Building a minibinder against Hcp, a type VI secretion system effector

The target is Hcp, a type VI secretion system effector from Flavisolibacter ginsengisoli, and the binder is a 68-residue minibinder.

Target sequence: MFMKRIIYLALFSAPLLFCFQSSGQSTDVLLRIDNIQGESLKAGHANEIDVFSYSNGISSCNQVSSGSTKTSTCKAIASELNFMISLDKSNVQLKNAITSGKIIPSADVTFITSGATPFVYYRIHLENINIVSVQESGSSERPIVSVSLAFSRIAWQYTMQDPNTVGPGEVSKGGWDFVGAKAFNYY

Starting binder sequence: QHQDRLYSERKRRQAQQMARELRQYLRNPEARRQNPQAYRQAQRMLRQVEQILRQMRRLQRQERRQHQ

Backbone model:
């Protein structure tokens, strides 16, 4: 009994060795949608949309066939991009887009570190977008807005920060056209 | 620098407000039953907003030490 209590208390200290992660680093996420302006004050991104939560997923059911000639043919499936934003002037334009079924040519999501030297480390580019949902909620505070985007094409760019110069290092990029089922080389 | 402080302060206030609204939604016993998918999404959103708030507190502590 007592030995298990002591062991649990001692093990309680071990996770602190992994608390050394991106100390002093914060990320700003900006969403730019063609012809839809928000209220961001971020330098270089004025009137874009400040994003407070972001999620997306891409999945496949790729299974290796045990048949003599058969291979797995699972097709990539994209989840919608989901954003949580504060109510701003983009809200009515987003609602107009979803209610009219408007197709928006492009959008960009930019991920920037907030340290002494701002650094764009991750970018997402979207094409042929429709607004799938605009949900707002609130009680006594300014409404929170959740926006979901569907798209035909997506591209990603990730840039490592060079540990020696603290500037841009190795770049990793890719993209996919879900309608054409082929690579999309935007970046 | 002045514009960066204004941006950061507004972001902090918006994140604090979002966290309060998400916590209020998640405390409602009916919310999970009525819409389990939205409930799980609100949980994920709250975790992300709380990360933002934690990081802002770390940066504020760093700035105070540099100005001492």
């Amino acid at each position: 009994m007592f030995m298990k209590r002591i062991i649990y208390l001692a093990l309680f200290s071990a996770p602190l060795l992994f608390c050394f992660q991106s100390s002093g680093q914060s990320t700003d996420v900006l969403l730019r949608i063609d012809n839809i302006q928000g209220e961001s004050l971020k330098a270089g991104h004025a009137n874009e949309i400040d994003v407070f939560s972001y999620s997306n997923g891409i999945s496949s059911c790729n299974q290796v066939s045990s048949g003599s000639t058969k291979t797995s043919t699972c097709k990539a499936i994209a989840s919608e991009l989901n954003f949580m934003i504060s109510l701003d002037k983009s809200n009515v334009q987003l609602k107009n887009a979803i209610t009219s079924g408007k197709i928006i040519p492009s959008a960009d999501v930019t991920f920037i570190t907030s340290g002494a030297t701002p650094f764009v480390y991750y970018r997402i580019h979207l094409e042929n977008i429709n607004i799938v949902s605009v949900q707002e909620s609130g009680s006594s505070e300014r409404p929170i807005v959740s926006v979901s985007l569907a798209f035909s094409r997506i591209a990603w760019q990730y840039t490592m920060q060079d540990p020696n110069t603290v500037g841009p290092g190795e770049v990793s990029k890719g993209g996919w056209d879900f309608v054409g089922a082929k690579a999309f080389n935007y970046y | 620098q002045h514009q960066d402080r204004l941006y950061s302060e507004r972001k902090r206030r918006q994140a604090q407000q979002m966290a309060r609204e998400l916590r209020q939604y998640l405390r409602n016993p009916e919310a999970r039953r009525q819409n389990p998918q939205a409930y799980r999404q609100a949980q994920r959103m709250l975790r992300q907003v709380e990360q933002i708030l934690r990081q802002m507190r770390r940066l504020q502590r760093q700035e105070r030490r540099q100005h001492q």

Everything below is computed, not measured: the structures are models, and the effect of each sequence change is inferred from how a structure prediction model scores the interface.

The first mutant carries R10W+K11Y, two neighboring mutations on the binder's helix 1, and is compared with the starting design, which serves as the template. It underperforms the template in silico. In the template, R10 hydrogen-bonds to the backbone of the target's E39, while K11 hydrogen-bonds to the backbone of T27, forms a salt bridge with D28 and lies against F52. The model places neither new side chain with confidence, so their contacts can't be read. A likely reason for the drop is the loss of positive charge: neither tryptophan nor tyrosine can replace lysine's salt bridge with D28. The template stays the starting design.

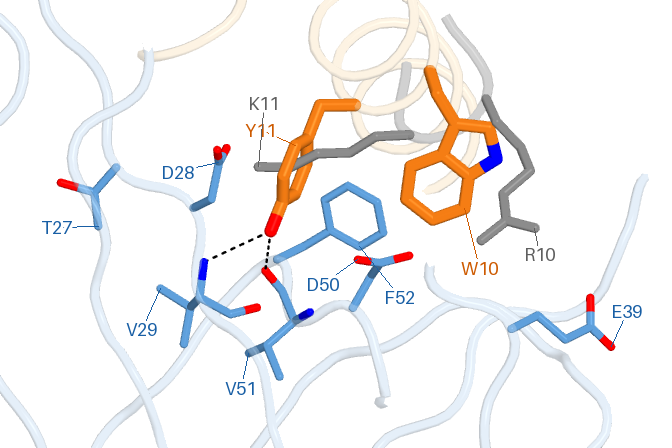
Close-up of R10W+K11Y near target residues T27, D28, E39 and F52, with the old side chains in gray, the new ones in orange and the target's residues in blue. In every panel, a dashed line is a polar contact in that particular model; the text counts only contacts that most of the models share.

The next mutant has a single mutation, M18L, in the middle of helix 1. It underperforms the template. M18 sits in a largely greasy patch of the target, touching F52, I85, S86 and I144. Leucine is also hydrophobic, but it is shorter and branched where methionine is long and flexible. The modelled pose of L18 is too uncertain to show which contacts are lost, but the result suggests that hydrophobicity alone isn't enough here and that shape matters too. M18 is kept.

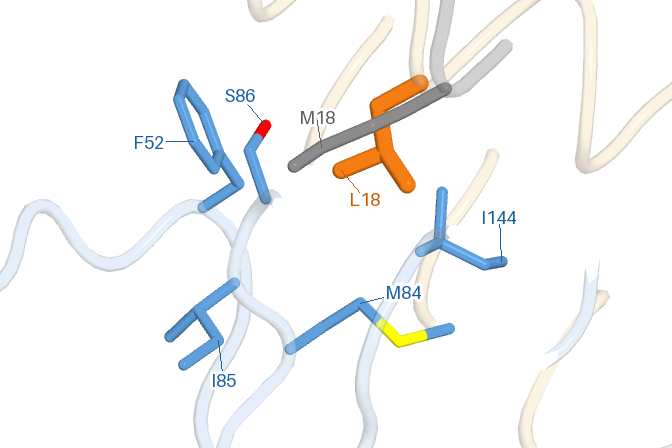
Close-up of M18L with target residues F52, M84, I85, S86 and I144.

R20E+L22F changes two more helix 1 positions. This mutant also underperforms in silico. R20 forms a salt bridge with the target's E141, and L22 rests on M84. Glutamate at position 20 reverses the charge, which would set negative against negative beside E141, and that probably hurts. Phenylalanine at 22 is bulkier than leucine and may fit less well over M84, but the two mutations were made together and neither new side chain is confidently placed, so the blame can't be divided. The template is unchanged.

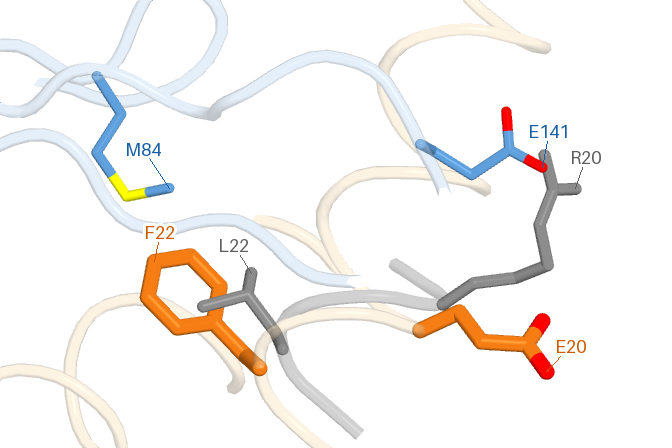
Close-up of R20E+L22F with target residues M84 and E141.

M18F+Q24H returns to the methionine and adds a change further along the same helix. The pair does worse than the template in silico. M18 has the hydrophobic contacts described above, and Q24 hydrogen-bonds to the target's S139. Phenylalanine keeps the greasy character at 18 but is rigid and aromatic, so it may not fill the same space. Histidine could still be a polar partner for S139, but the model gives no reliable position for either residue. The mutant is set aside.

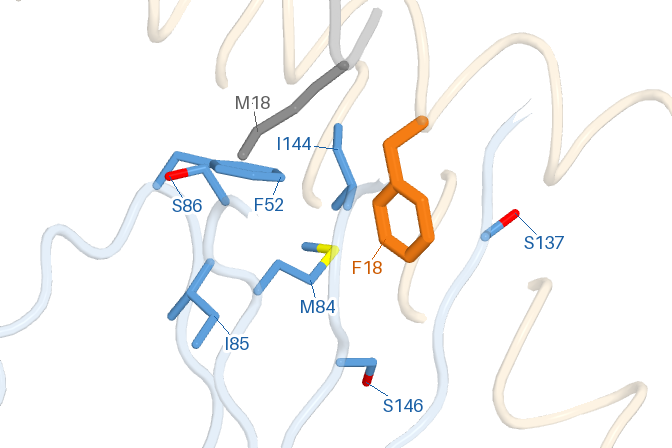
Close-up of M18F with target residues F52, M84, I85, S86 and I144.

Q14R+A15Q lies on the stretch of helix 1 that faces F52. It underperforms the template. Q14 touches F52 and S86, and the small A15 also sits against F52. Both replacements are larger, and arginine adds a charge, so crowding against F52 is a reasonable inference. The new contacts aren't resolved, and the two mutations can't be told apart. Q14 and A15 remain.

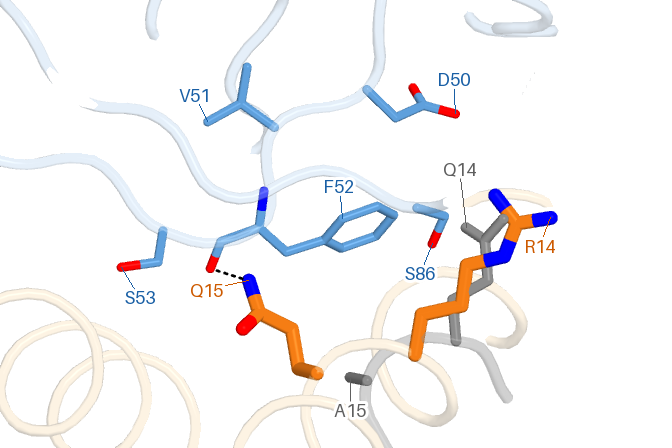
Close-up of Q14R+A15Q with target residues F52, S53 and S86.

Q41N+V49P moves to helix 3. The mutant ranks below the template. Neither position does much at the interface: Q41 has no steady contact with the target, and V49 only grazes F52 and M84. Lost contacts are therefore a poor explanation. Proline is well known for disturbing helices, so the more likely problem is damage to the helix that carries other contact residues, although Q41N can't be ruled out as a contributor. Neither mutation is kept.

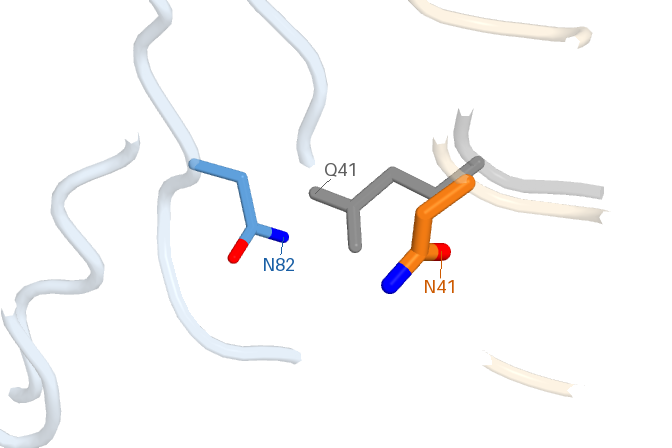
Close-up of Q41N, laid onto the earlier design's pose, with target residue N82.

M18N+E21N puts two asparagines on helix 1. It underperforms in silico. M18 loses a long hydrophobic side chain in favor of a short polar one, a poor match for F52, I85 and I144. E21 touches G138, E141 and I144, and its side chain hydrogen-bonds to the backbone of S139 and E141; asparagine is shorter and may not reach as far. Since the new poses are unclear and the mutations came as a pair, the loss can't be assigned to one of them. The template carries on as before.

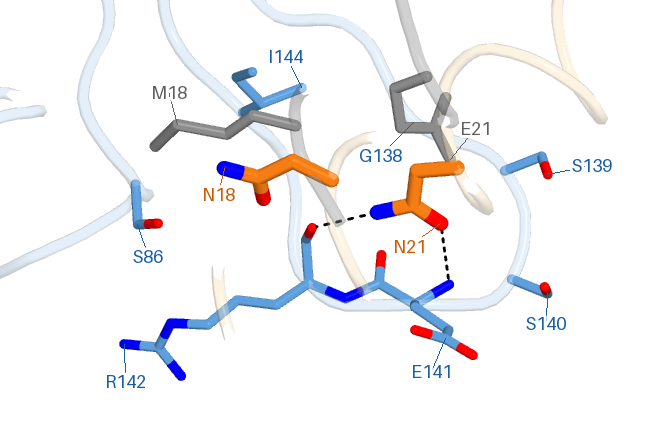
Close-up of M18N+E21N with target residues S86, S139, E141 and I144.

Y7G+E21K changes the start of helix 1 and its middle. This mutant falls short of the template too. Y7 lies against the target's D28, L41 and K42, and glycine removes that side chain entirely. At 21, lysine swaps a negative charge for a positive one, which might have been expected to suit the nearby E141, but it also replaces the group that hydrogen-bonds to the backbone of S139 and E141. The simplest inference is that losing the tyrosine's contact surface costs something, though the contribution of E21K is unknown. Neither residue is confidently modelled after the change.

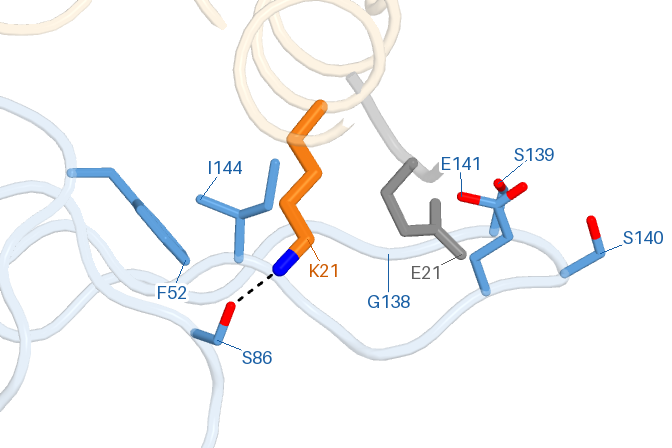
Close-up of E21K with target residues G138, S139, E141 and I144.

M45Q is a single mutation on helix 3. It outperforms the template in silico. M45 rests on the target's M84; Q45 keeps that contact and also touches S53. Elsewhere, R10 now lies against E39. Glutamine is about as long as methionine but polar, so it may be better suited to a spot where a serine sits beside the methionine. M45Q is carried forward, and this mutant becomes the new template.

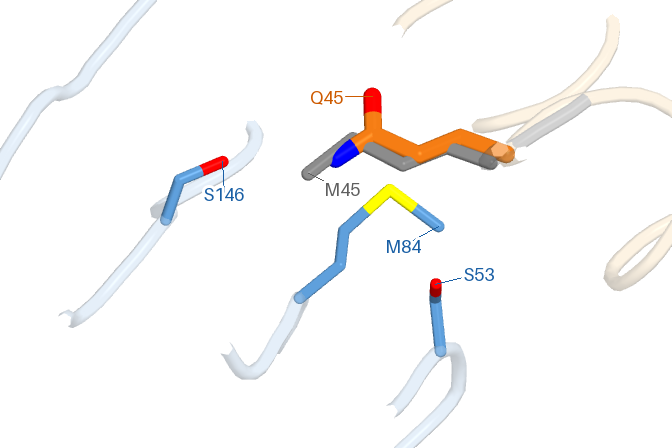
Close-up of M45Q with target residues S53, M84 and S146.

L6A trims a side chain near the start of helix 1. The mutant underperforms the new template. L6 only grazes the target's L41, and A6 does the same, so the contacts don't explain the result. Leucine may matter more within the binder than at the interface, but nothing here shows that directly. L6 stays.

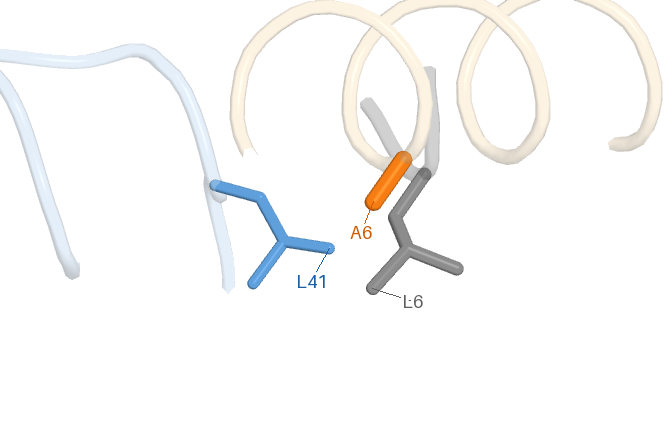
Close-up of L6A with target residue L41.

E21L+Q48V replaces two polar residues, one on helix 1 and one on helix 3, with hydrophobic ones. It underperforms by a wide margin. In the current template, E21 hydrogen-bonds to S139 and to the backbone of S139, S140 and E141. Q48 hydrogen-bonds to S53 and to the backbone of Y54. Leucine and valine side chains can't form hydrogen bonds, so both sets would be lost, a plausible cause of the large predicted drop. How much each mutation contributes remains open, and neither is retained.

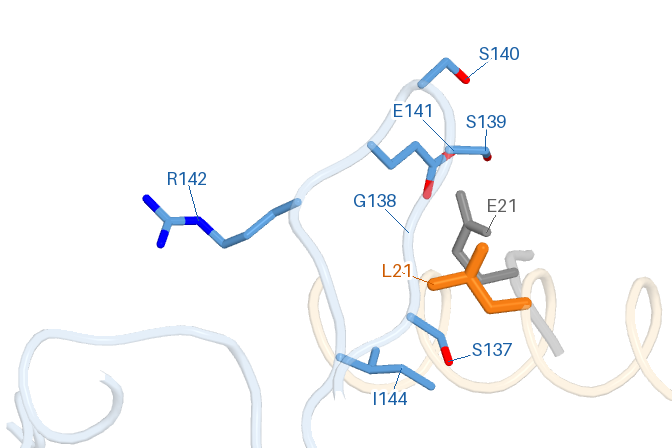
Close-up of E21L with target residues S139, S140, E141 and I144.

E21K+L22A tries lysine at 21 again, now beside a shortened residue 22. The mutant is far worse than the template in silico. E21's hydrogen bonds around S139 to E141 are at stake once more, and L22 is the residue resting on M84. Alanine leaves much less hydrophobic surface to cover that methionine, which probably accounts for part of the loss. Lysine has now failed twice at 21, each time with a partner mutation, so its own effect is still not isolated. The template holds.

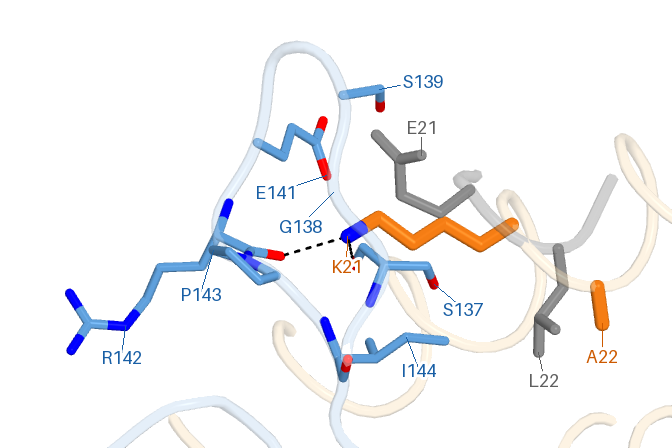
Close-up of E21K+L22A with target residues S139, E141 and I144.

K11R+I52L pairs a helix 1 mutation with one on helix 3. It outperforms the template by a large margin. R11 keeps the salt bridge with D28, the contact with F52 and the hydrogen bond to the backbone of T27, and it adds one to the backbone of V51. L52, by contrast, has only slight contact with S26, T27 and F52, where I52 lay against F52. Q45 gains a hydrogen bond to S146, while Y7 loses one to D28 and R10 and Q14 each lose a contact. The contacts point toward arginine, which keeps the positive charge and can form more hydrogen bonds than lysine, but the mutations weren't tested separately. Both are carried forward in the new template.

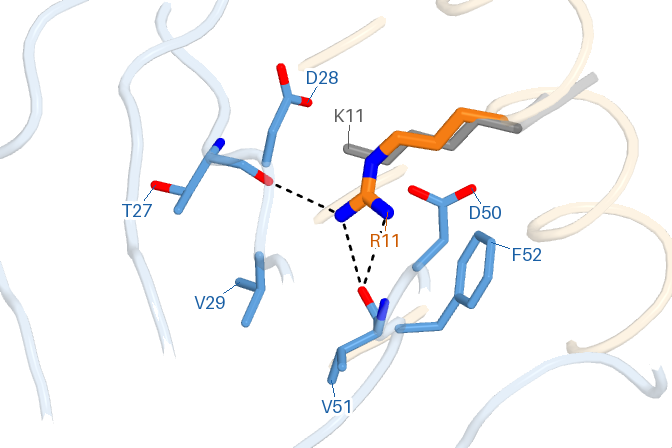
Close-up of K11R with target residues T27, D28, V51 and F52.

Q17Y sits on the side of helix 1 facing the target's E141 and R142. It performs about the same as the template. Y17 still touches both residues but loses Q17's hydrogen bond to the backbone of R142, while Q14 nearby gains one to S86. The gain and the loss may roughly cancel. With no predicted advantage, Q17 is kept.

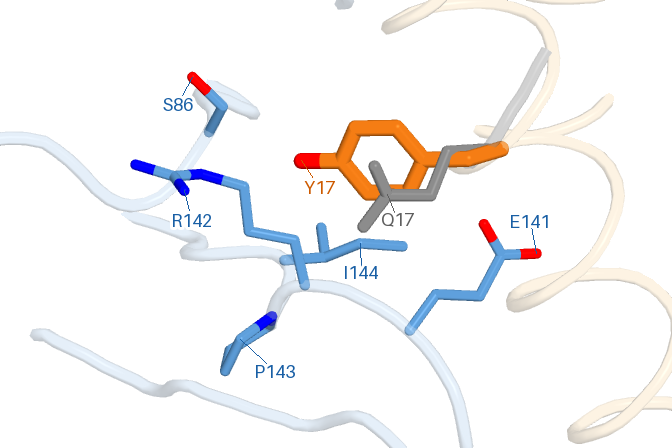
Close-up of Q17Y with target residues S86, E141 and R142.

R11W+A15F places two large aromatic residues on helix 1, one turn apart. This mutant is far behind the template in silico. Tryptophan could still meet F52 but can't form the salt bridge with D28, and phenylalanine is much larger than the alanine that fits against F52. Lost charge and crowding are both reasonable inferences, and the pair doesn't separate them. The model offers no dependable pose for either side chain. The template doesn't change.

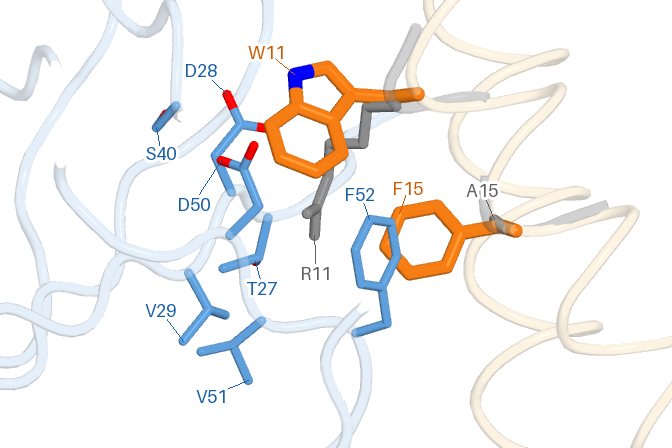
Close-up of R11W+A15F, laid onto the earlier design's pose, with target residues T27, D28, V51 and F52.

R11Y tests position 11 alone. It, too, underperforms by a large margin. Because this is a single mutation, the loss belongs to the change from arginine to tyrosine. Tyrosine is polar at its tip and could rest on F52, but it has no positive charge to pair with D28, which is the likeliest explanation. Its predicted position is uncertain, so the rest of the picture stays blank. R11 remains.

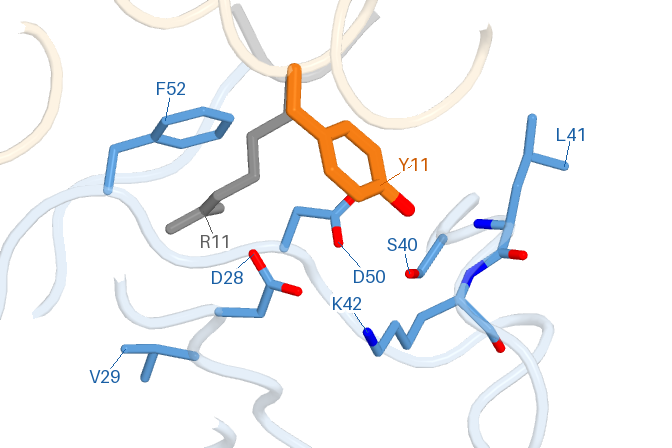
Close-up of R11Y, laid onto the earlier design's pose, with target residues D28, D50 and F52.

E21Q+L59E changes one residue on helix 1 and one near the far end of helix 3. The mutant outperforms the template. E21 hydrogen-bonds around S139 to E141, but its negative charge sits close to that of E141. Q21 is uncharged and nearly the same size; it hydrogen-bonds to the backbone of S139 and R142 and still touches E141 and I144. L59 lay against S114 and G115, whereas E59 touches Q25 and S26 and hydrogen-bonds to S26, its backbone and S114. Easing the repulsion at E141 and adding a polar partner for the serines could each help, but the two effects aren't separated. Y7 also regains its hydrogen bond to D28. Both mutations are kept.

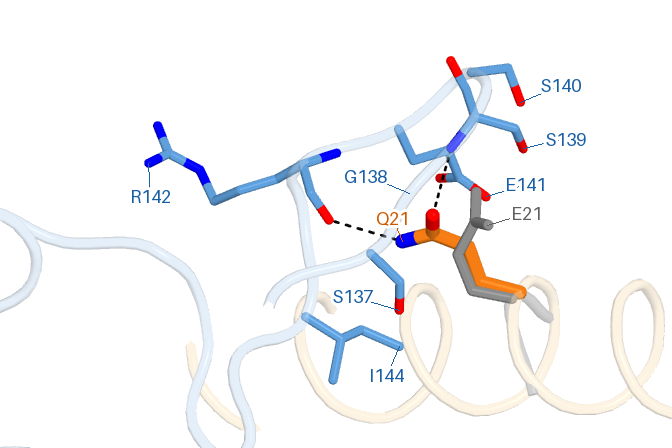
Close-up of E21Q with target residues S139, S140, E141, R142 and I144.

This last mutant is the best design overall, and its prediction is far better than that of the starting design. It differs from the start by K11R, E21Q, M45Q, I52L and L59E.

Final binder sequence: QHQDRLYSERRRRQAQQMARQLRQYLRNPEARRQNPQAYRQAQRQLRQVEQLLRQMRREQRQERRQHQ

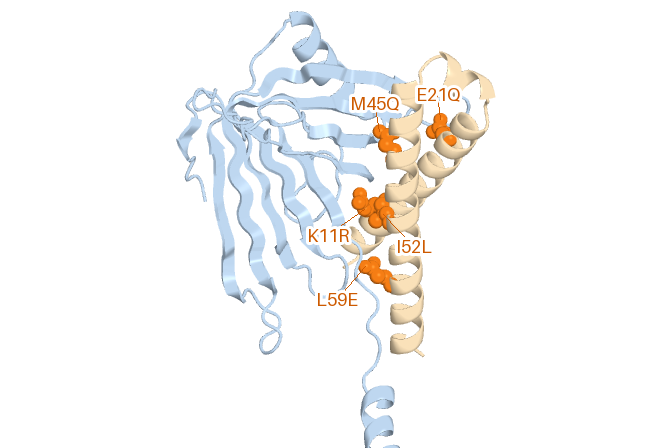
The whole final complex, with the target in pale blue, the binder in pale orange and the side chains that differ from the start shown as orange spheres.

What does this target want from a binder? The predictions favor a helix 1 with a hydrophobic center and charged or polar residues around it. At the center, M18 reaches F52, M84, I85, S86 and I144. Leucine there does worse on its own, and phenylalanine and asparagine do worse in pairs, so a long, flexible, hydrophobic side chain looks best. Next to it, L22 covers M84; larger and smaller replacements both appear only in losing pairs, which makes leucine the safer choice. A15 is best kept small against F52, again on evidence from pairs.

Position 11 calls for a positive charge beside D28. Arginine is present in the better designs, though its gain over lysine came together with I52L, and every aromatic tried there scores worse, including tyrosine alone. Y7 and R10 add contacts around D28, L41, K42 and E39, but they were only changed alongside other residues.

Near the loop from G138 to R142, the predictions favor a positive charge at 20 to pair with E141, and a side chain at 21 that can hydrogen-bond to the loop's backbone. Glutamine does this without placing a negative charge next to E141. Asparagine, lysine and leucine at 21 all sit in losing pairs. Position 17 is more forgiving, since glutamine and tyrosine score about equally.

On helix 3, polar residues suit the serine-rich edge: Q45 near S53 and S146, Q48 at S53 and Y54, and E59 at S26 and S114. Only M45Q was tested alone; the cases for Q48 and E59 rest on pairs.

What to avoid, as far as these predictions go, is bulky aromatics at 11, extra bulk against F52, a negative charge facing E141, hydrophobic residues where the target offers hydrogen bonds, and proline within helix 3. L6 is a reminder that a residue with little contact can still matter, for reasons the interface doesn't reveal.